# Tuning a nanobody against a DUF397 protein

The target is a DUF397 domain-containing protein from Nocardia nova, and the binder is a nanobody.

Target sequence: MSDMQKVDVSVWFKSTFSDHGNACVEVRICDHEVLVRDSKYVGDVAAQPMIAVRASRWHEFLETVAGRGAGGKDGLPLIDYRNDGSVSLSAGTVTLTYTRPEWDAFRDGIEHNEFDSVPSAA

Starting nanobody: QVQLVESGGGLAKPGGSLRLSCVATGTTDRIIVSGWYRQAPGKDRELVAEIFDTGRIIYADSVKGRFTISRDDAKNAVYLQMSDLKSEDTAVYYCNILVLHDDGGVYYVSGYWGQGTRVTVSS

The two are predicted to dock like this:
């Protein structure tokens, strides 16, 4: 349908399982990297934190988020399920923290193949 | 430590041209995306154009055919050539870059914004 035209204009997208108007885990597909950010970030000054995953490792990362990966692999962001129910995603000096419902919506999107890095036009 | 210096804004008449420049200093890491956004009074900041380190370019529909983005990797610079300017192009234009950091094989990105350069298109 025409949803791909909107995605082509918007460089960041989120799971359809997120509440409408609530973009919690946002993903941007670049040429060699996939970027992840937190839509709740409110700072307008020049430093919104983002985590990058190599495009070749993106599927492996999604499997880890879905609970099917080993976790803690070199070259992938660290996922920390915290005692207060939130989930932190960390890489280098960047930590993104999500509420559990935000994270669950991301996982639901993964289970519906919404975040595959190259569902190529083939 | 990373600094972006925009220049080239100013007053133009409809149909005129301006060239915006943005030079990044203070980083040795890879700039993977460079671009221009704009914000008109009372409106949200919107994408104008982006250029990737692979050479891929994205334009907003409202500027296609009138604006051209380019980059100079030796200078860490990105440019926006604006032609056939319209009153709707009046805005503050902001340079944006995404810098990829590699920390032992774990990757993250820092975004940086310039302070903006004003473009006014009026009779």
């Amino acid at each position: 349908m025409s949803d791909m035209q909107k995605v082509d204009v918007s460089v960041w997208f989120k799971s359809t399982f997120s509440d409408h108007g609530n973009a919690c885990v946002e993903v941007r597909i670049c040429d060699h990297e996939v970027l992840v950010r937190d839509s709740k970030y409110v700072g307008d000054v020049a430093a919104q934190p983002m985590i990058a995953v190599r495009a070749s490792r993106w599927h492996e990362f999604l499997e880890t988020v879905a609970g099917r990966g080993a976790g803690g692999k070199d070259g992938l962001p660290l996922i920390d399920y915290r005692n207060d129910g939130s989930v932190s995603l960390s890489a280098g000096t960047v930590t993104l923290t999500y509420t559990r419902p935000e994270w669950d919506a991301f996982r639901d999107g993964i289970e519906h193949n919404e975040f595959d890095s190259v569902p190529s036009a083939a | 430590q990373v600094q972006l210096v925009e220049s080239g804004g100013g007053l133009a008449k409809p149909g005129g041209s301006l060239r915006l420049s943005c030079v990044a200093t203070g980083t040795t890491d890879r700039i993977i995306v460079s671009g221009w956004y704009r914000q008109a009074p009372g409106k949200d900041r919107e994408l104008v154009a982006e250029i990737f380190d692979t050479g891929r370019i994205i334009y907003a529909d409202s500027v296609k055919g009138r604006f051209t983005i380019s980059r100079d990797d030796a200078k860490n610079a990105v440019y926006l050539q604006m032609s056939d300017l319209k009153s709707e192009d009046t805005a503050v234009y902001y340079c944006n870059i995404l810098v990829l950091h590699d920390d032992g094989g774990v990757y993250y990105v820092s975004g940086y914004w310039g302070q903006g350069t004003r473009v006014t298109v009026s009779s």

Every structure and outcome here comes from prediction, so real binding may differ. Numbering is sequential along each chain, not by an antibody scheme.

The starting design uses all three binding loops. CDR1 meets target Glu33, while CDR2 forms salt bridges with target Arg28 and Asp31. CDR3 lies along a target strand, making backbone hydrogen bonds to Met50 and Ala52, and reaches target Ala91, Gly92 and Val94. Each step mutates the running best and is compared with it.

## Step 1: p.Val109Ala, p.Gly111Ser

Problem: In CDR3, Val109 packs against target Leu35 and Met50, and Gly111 grazes target Ala46 to Gln48. What happens when one shrinks and the other grows?

Solution: Predicted binding is improved, and both mutations are kept. Ala109 gives up packing but retains the backbone bond to target Met50, which Ser111 brushes. The contacts do not explain the gain.

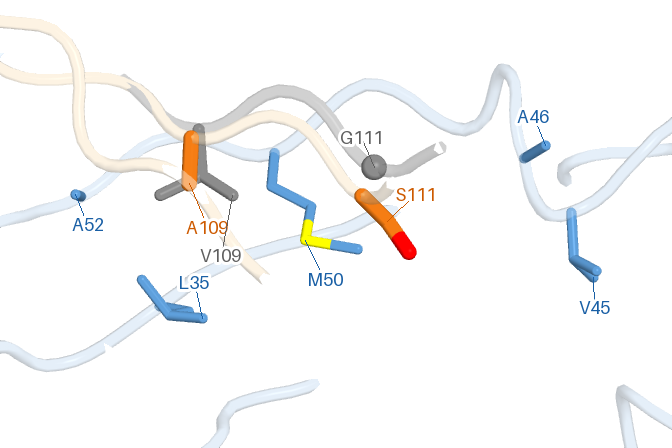
p.Val109Ala and p.Gly111Ser near target Leu35, Ala46 and Met50, with old side chains gray, new ones orange and target residues blue. Throughout, dashed lines are the polar contacts of just the one model drawn; some don't hold up in repeat predictions, and the text doesn't count them.

## Step 2: p.Tyr107Trp, p.Ala109Trp

Problem: Tyr107 and Ala109 pair with the target backbone at Ala52 and Met50; Tyr107 also packs on target Arg54. How do two tryptophans fare?

Solution: The predicted loss is large, with no reliable pose. Their bulk may crowd the paired strands.

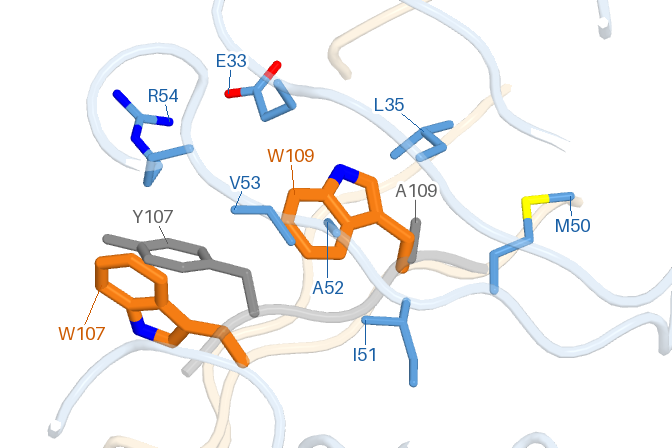
p.Tyr107Trp and p.Ala109Trp overlaid on the earlier pose, near target Met50, Ala52 and Arg54.

## Step 3: p.Glu50Tyr, p.Leu98His, p.Val106Ala, p.Tyr108Leu

Problem: CDR2's Glu50 forms a salt bridge with target Arg28. In CDR3, Leu98 contacts target Met50, Val106 target Ala91, and Tyr108 target Ala91, Gly92 and Val94. What follows from replacing all four?

Solution: The variant is predicted to bind far worse and cannot be placed confidently. Removing the bridge's charge and altering nonpolar packing could both contribute.

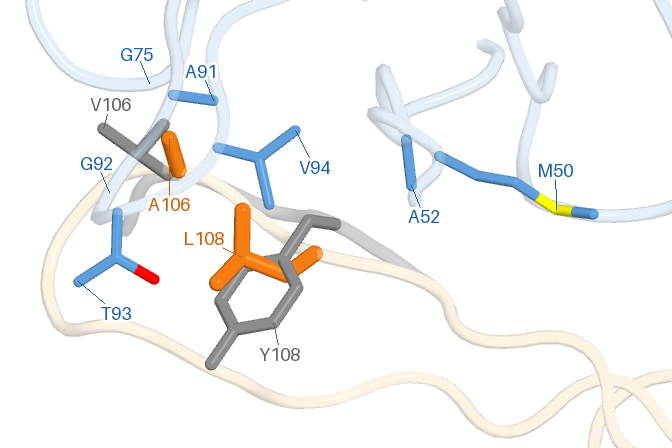
p.Tyr108Leu and p.Val106Ala near target Ala91, Gly92 and Val94.

## Step 4: p.Arg56Tyr, p.Tyr107Ser

Problem: Arg56 in CDR2 bridges to target Asp31, and Tyr107 covers target Ala52 and Arg54. What does moving the tyrosine from CDR3 to CDR2 do?

Solution: It is predicted to weaken binding. Tyr56 only skims target Asp31, and Ser107 keeps its backbone bond but loses target Arg54. Either missing contact could be responsible.

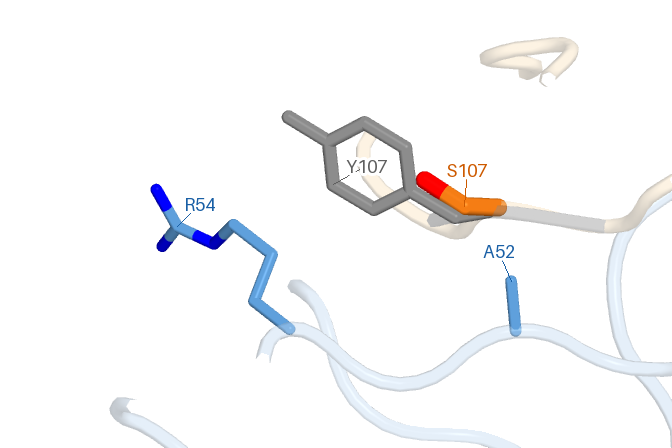
p.Tyr107Ser beside target Ala52 and Arg54.

## Step 5: p.Ile32Pro, p.Phe52His, p.Leu100Val, p.Gly105Glu

Problem: Ile32 (CDR1) and Leu100 (CDR3) rest on target Glu33, and Phe52 (CDR2) on target Cys30 and Asp31. Gly105 (CDR3) grazes target Gly75. Which way does the prediction move?

Solution: The set is strongly disfavored by the calculation. Contact with target Glu33 survives, but His52 loses its packing. Glu105 bonds to the target Gly75 backbone yet nears target Asp74. Lost packing and charge repulsion are plausible causes.

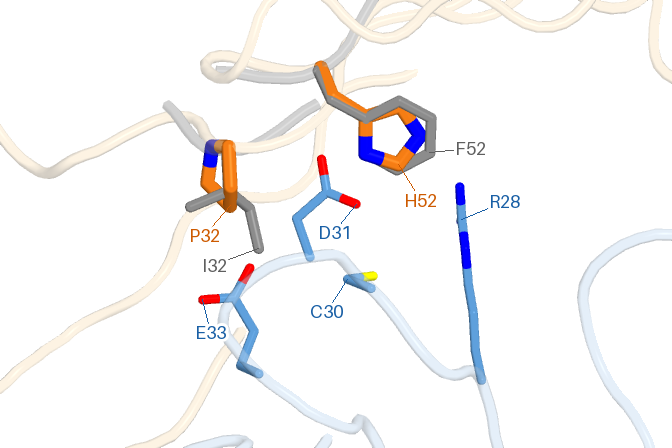
p.Phe52His and p.Ile32Pro near target Cys30, Asp31 and Glu33.

## Step 6: p.Phe52Leu, p.Val106Gly, p.Tyr108Phe

Problem: Phe52 lies on target Cys30 and Asp31, Val106 on target Ala91, and Tyr108 on target Ala91, Gly92 and Val94. What does trimming each do?

Solution: This is a predicted gain, and all three carry forward. Leu52 keeps both contacts, Phe108 holds target Gly92 and Val94, and Gly106 makes only light contact. Binder Gly105 gains a backbone bond to target Gly92, perhaps through added loop flexibility. No single mutation can be credited.

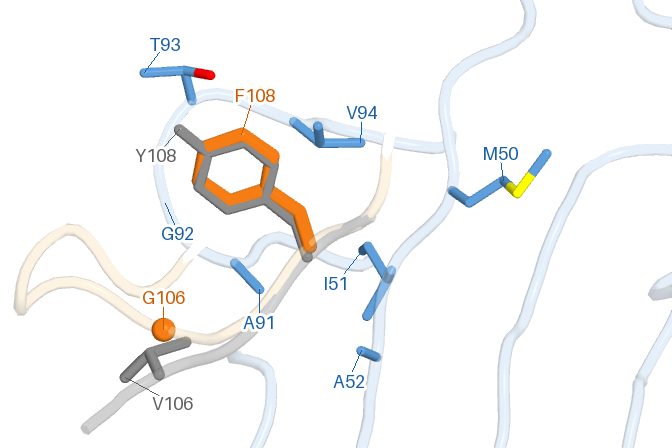
p.Tyr108Phe and p.Val106Gly near target Ala91, Gly92 and Val94.

## Step 7: p.Glu50Arg, p.Arg56Met, p.Tyr59Ser, p.Ser111Met

Problem: Glu50 and Arg56 bridge to target Arg28 and Asp31. Tyr59 (CDR2) has no stable contact, and Ser111 brushes target Ala46 and Met50. How does this combination compare?

Solution: Predicted binding is sharply reduced, and no dependable pose emerges. Both bridges lose their matching charge, and Arg50 would probably repel target Arg28.

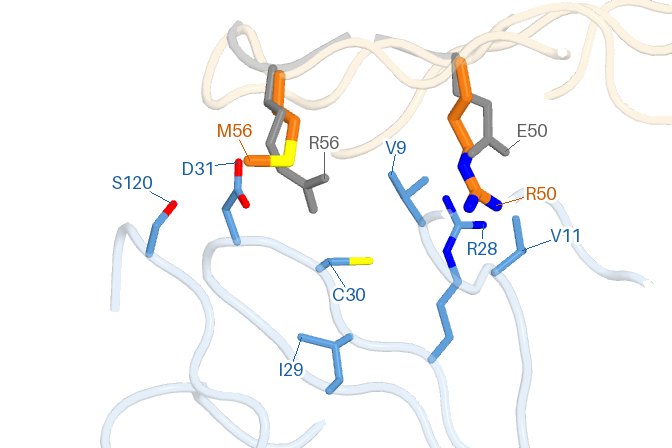
p.Arg56Met and p.Glu50Arg overlaid on the earlier pose, near target Arg28 and Asp31.

## Step 8: p.Leu52Trp, p.Asp53Phe, p.Thr54Val, p.Tyr107Leu

Problem: In CDR2, Leu52 contacts target Cys30 and Asp31, Asp53 sits near target Glu33, and Thr54 hydrogen-bonds to target Asp31 and touches His32. Tyr107 covers target Ala52 and Arg54. What do nonpolar replacements bring?

Solution: The variant is predicted to bind worse. Trp52 and Leu107 preserve the old contacts, while Phe53 finds no partner. Val54, lacking a hydroxyl, loses the hydrogen bond and target His32, a likely cost.

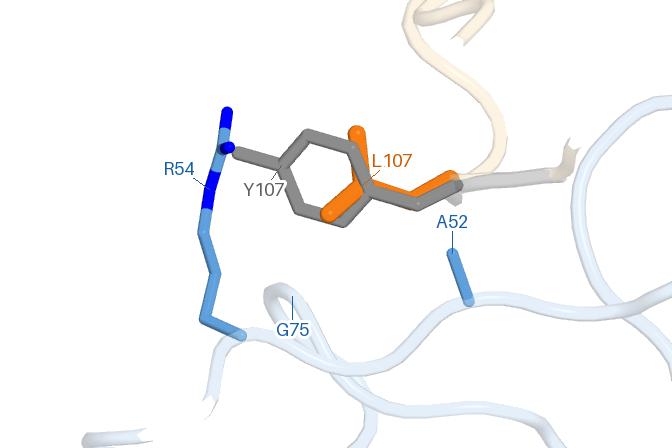
p.Tyr107Leu beside target Ala52 and Arg54.

## Step 9: p.Arg30Gly, p.Leu98Arg, p.Gly106Leu, p.Phe108Glu

Problem: CDR1's Arg30 bridges to target Glu33 but lies near target Arg54. Leu98 packs on target Met50, Gly106 skims target Ala91 and Gly92, and Phe108 contacts target Gly92 and Val94. What is the expected effect?

Solution: A large predicted loss results, and the pose is uncertain. Arg98 and Glu108 probably put charges against nonpolar surfaces that cannot replace their surrounding water.

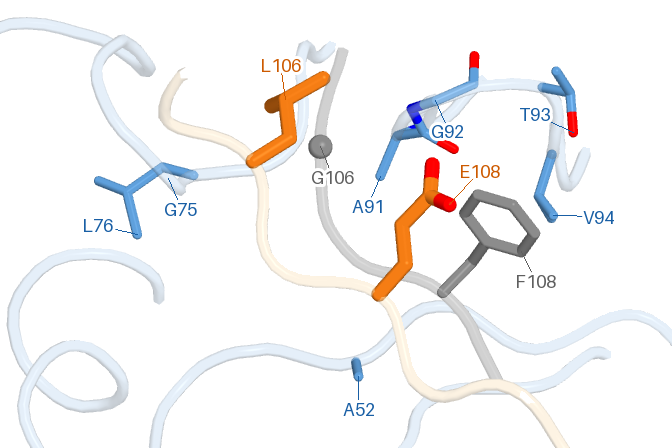
p.Phe108Glu and p.Gly106Leu near target Ala91, Gly92 and Val94.

## Step 10: p.Arg30Glu, p.Gly105Arg

Problem: Arg30 lies between target Glu33 and Arg54, and Gly105 bonds to the target Gly92 backbone. What comes of reversing one charge and adding another?

Solution: Predicted binding is essentially unchanged, so the running best stays. Glu30 faces a like charge in target Glu33, and Arg105 keeps the backbone bond. The old bridge may be worth little, its benefit offset by repulsion from target Arg54.

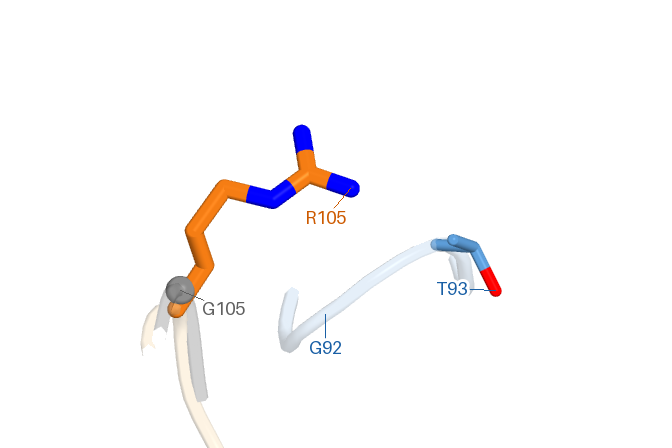
p.Gly105Arg beside target Gly92 and Thr93.

## Step 11: p.Ile32His, p.Leu52Arg, p.Asp103Gln, p.Tyr107Ile

Problem: Ile32 grazes target Glu33 and Leu35, and CDR3's Asp103 grazes target Gly92 and Thr93. Leu52 packs on target Cys30 and Asp31, and Tyr107 on target Ala52 and Arg54. How does the design respond?

Solution: It is predicted to bind much worse. The pose shifts, His32 makes faint contact, Gln103 disengages and Ile107 keeps the old contacts. Arg52 bridges to target Asp31, but lost packing and nearby target Arg28 may outweigh that.

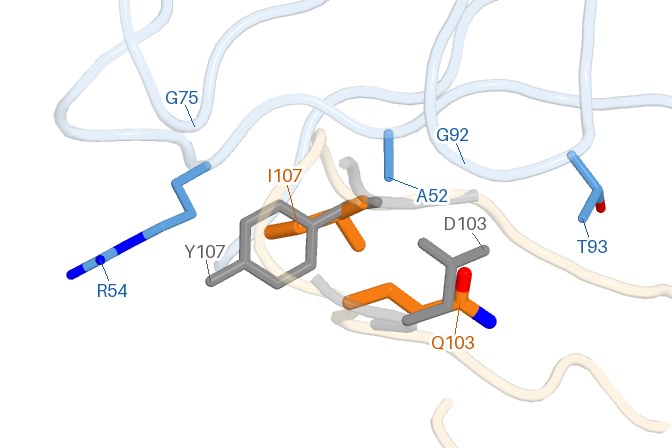
p.Tyr107Ile and p.Asp103Gln near target Ala52, Arg54, Gly92 and Thr93.

## Step 12: p.Ile32Pro, p.Val33Thr, p.Ile58Gly

Problem: In CDR1, Ile32 skims target Glu33 and Leu35, and Val33 packs on target Arg28. Ile58 (CDR2) has no lasting contact. What do these mutations change?

Solution: They are predicted to weaken binding greatly. Pro32 packs on target Glu33, Thr33 loosens from target Arg28, and Gly58 brushes target Val9. Such modest differences hardly explain the loss; proline and glycine may disturb the nanobody's own shape.

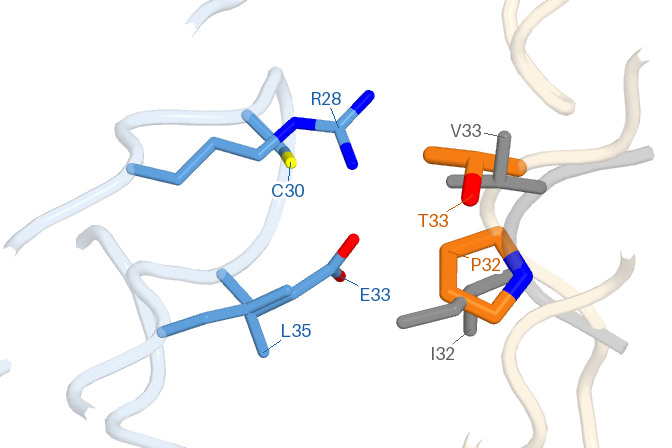
p.Val33Thr and p.Ile32Pro near target Arg28, Cys30 and Glu33.

## Step 13: p.Leu98Val, p.Phe108Gln, p.Ser111Gly

Problem: Leu98 contacts target Met50, Phe108 target Gly92 and Val94, and Ser111, lightly, target Ala46 and Met50. How do smaller side chains fare?

Solution: Predicted binding is reduced. Val98 adds target Leu35, Gln108 hydrogen-bonds to target Thr93, and Gly111 pairs with the target Gln48 backbone. These gains may not repay the lost ring, binder Gly105's backbone bond and binder Ala109's packing on target Met50.

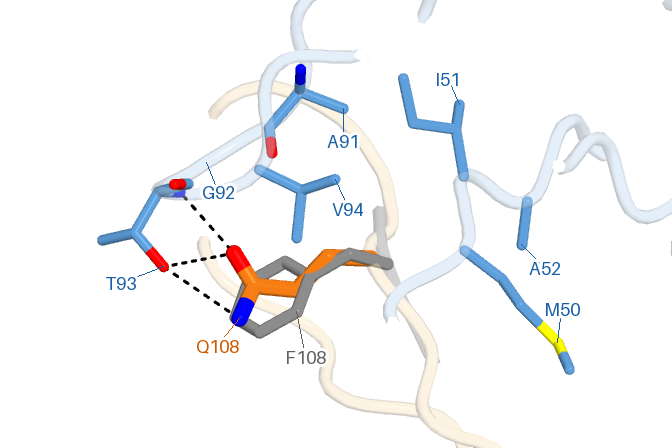
p.Phe108Gln near target Gly92, Thr93 and Val94.

## Step 14: p.Leu52Trp, p.Arg56Asn, p.Ile58Val, p.Phe108Trp

Problem: Leu52 packs on target Cys30 and Asp31, Arg56 bridges to that aspartate, Ile58 has no regular partner, and Phe108 lies on target Gly92 and Val94. What does the calculation make of this set?

Solution: It is heavily disfavored by the calculation. Both tryptophans keep the old contacts, and Val58 remains unengaged. Asn56 offers target Asp31 only a neutral hydrogen bond, which may contribute, as may the added bulk.

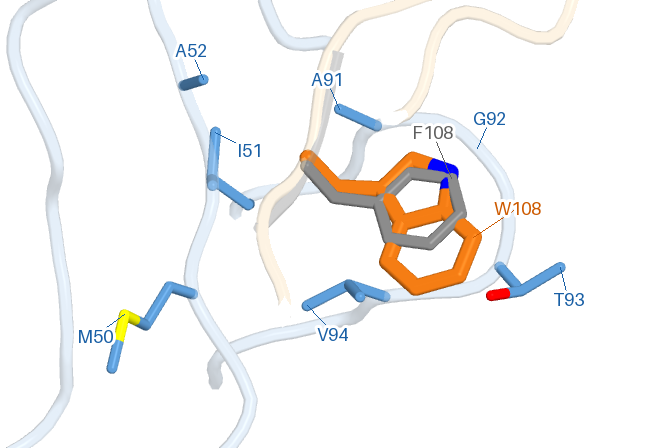
p.Phe108Trp near target Gly92 and Val94.

## Step 15: p.Thr54Ser, p.Tyr107Phe, p.Phe108Leu

Problem: Thr54 engages target Asp31 and His32, Tyr107 target Ala52 and Arg54, and Phe108 target Gly92 and Val94. What follows from these conservative swaps?

Solution: The result is a predicted loss. Phe107 retains its contacts. Ser54 still bonds to target Asp31 but loses His32, Leu108 trades target Gly92 for Ala91, and binder Gly105's backbone bond disappears. Poorer fit at 54 or 108 seems plausible.

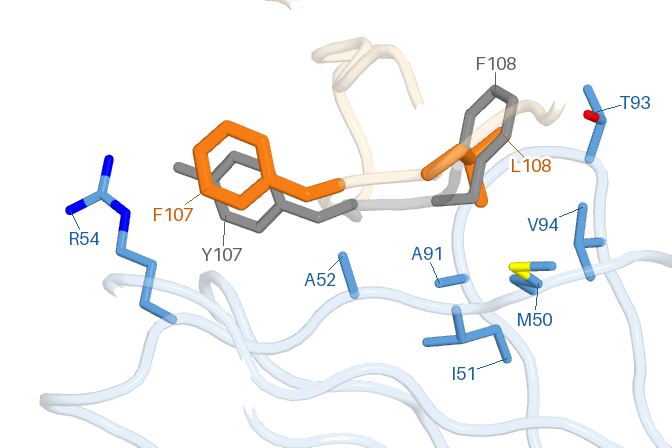
p.Phe108Leu and p.Tyr107Phe near target Ala52, Arg54, Ala91 and Val94.

## Step 16: p.Arg30Pro, p.Gly106Val, p.Tyr107Phe, p.Ser110Thr

Problem: Arg30 bridges to target Glu33 near Arg54, Gly106 skims target Ala91 and Gly92, Tyr107 covers target Ala52 and Arg54, and CDR3's Ser110 has no stable contact. Where does this variant land?

Solution: It is predicted to bind better and becomes the running best. The pose shifts, Pro30 makes no lasting contact, and Phe107 keeps the old ones. Val106 packs on target Gly75 and Ala91, and Thr110 on target Ala47. Binder Gly105 loses its backbone bond, but binder Ser111 gains one to target Gln48. Longer strand pairing and added packing may explain the gain.

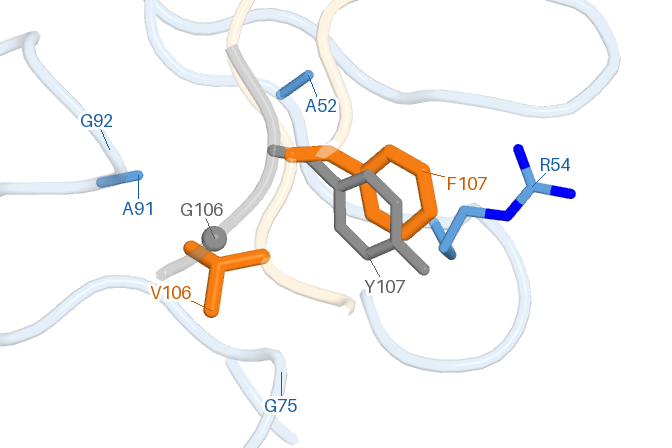
p.Tyr107Phe and p.Gly106Val near target Ala52, Arg54, Gly75 and Ala91.

## The resulting design

The best design overall comes from step 16. It has a confidently modelled interface and is predicted to bind far better than the start. It carries p.Arg30Pro, p.Phe52Leu, p.Tyr107Phe, p.Tyr108Phe, p.Val109Ala, p.Ser110Thr and p.Gly111Ser, with Val106 restored.

Final nanobody: QVQLVESGGGLAKPGGSLRLSCVATGTTDPIIVSGWYRQAPGKDRELVAEILDTGRIIYADSVKGRFTISRDDAKNAVYLQMSDLKSEDTAVYYCNILVLHDDGGVFFATSYWGQGTRVTVSS

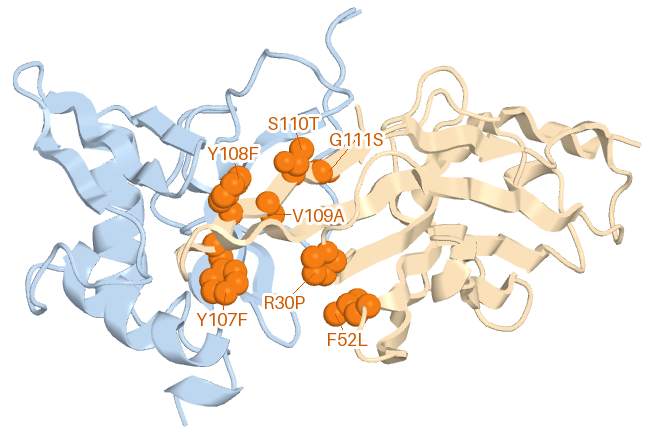
The final complex, with the target pale blue, the binder pale orange and side chains that differ from the start as orange spheres.

## What this target wants

The predictions favor a CDR3 strand whose residues 107, 109 and 111, followed by framework Trp113, make backbone bonds to target Ala52, Met50, Gln48 and Ala46. They favor a single aromatic ring at binder 107, small side chains at 109 and 111, Phe108 against target Ala91, Gly92 and Val94, and Leu98 against target Leu35 and Met50.

In CDR2, they favor Glu50 opposite target Arg28, Arg56 and Thr54 at target Asp31, and a moderate nonpolar residue such as Leu52 on target Cys30. The salt bridge from binder position 30 appears dispensable.

Because mutations came in groups, each preference is an inference. The predictions argue against breaking the CDR2 salt bridges, placing charges at binder 52, 98 or 108, introducing tryptophan at 52 or 107 to 109, and putting proline at 32.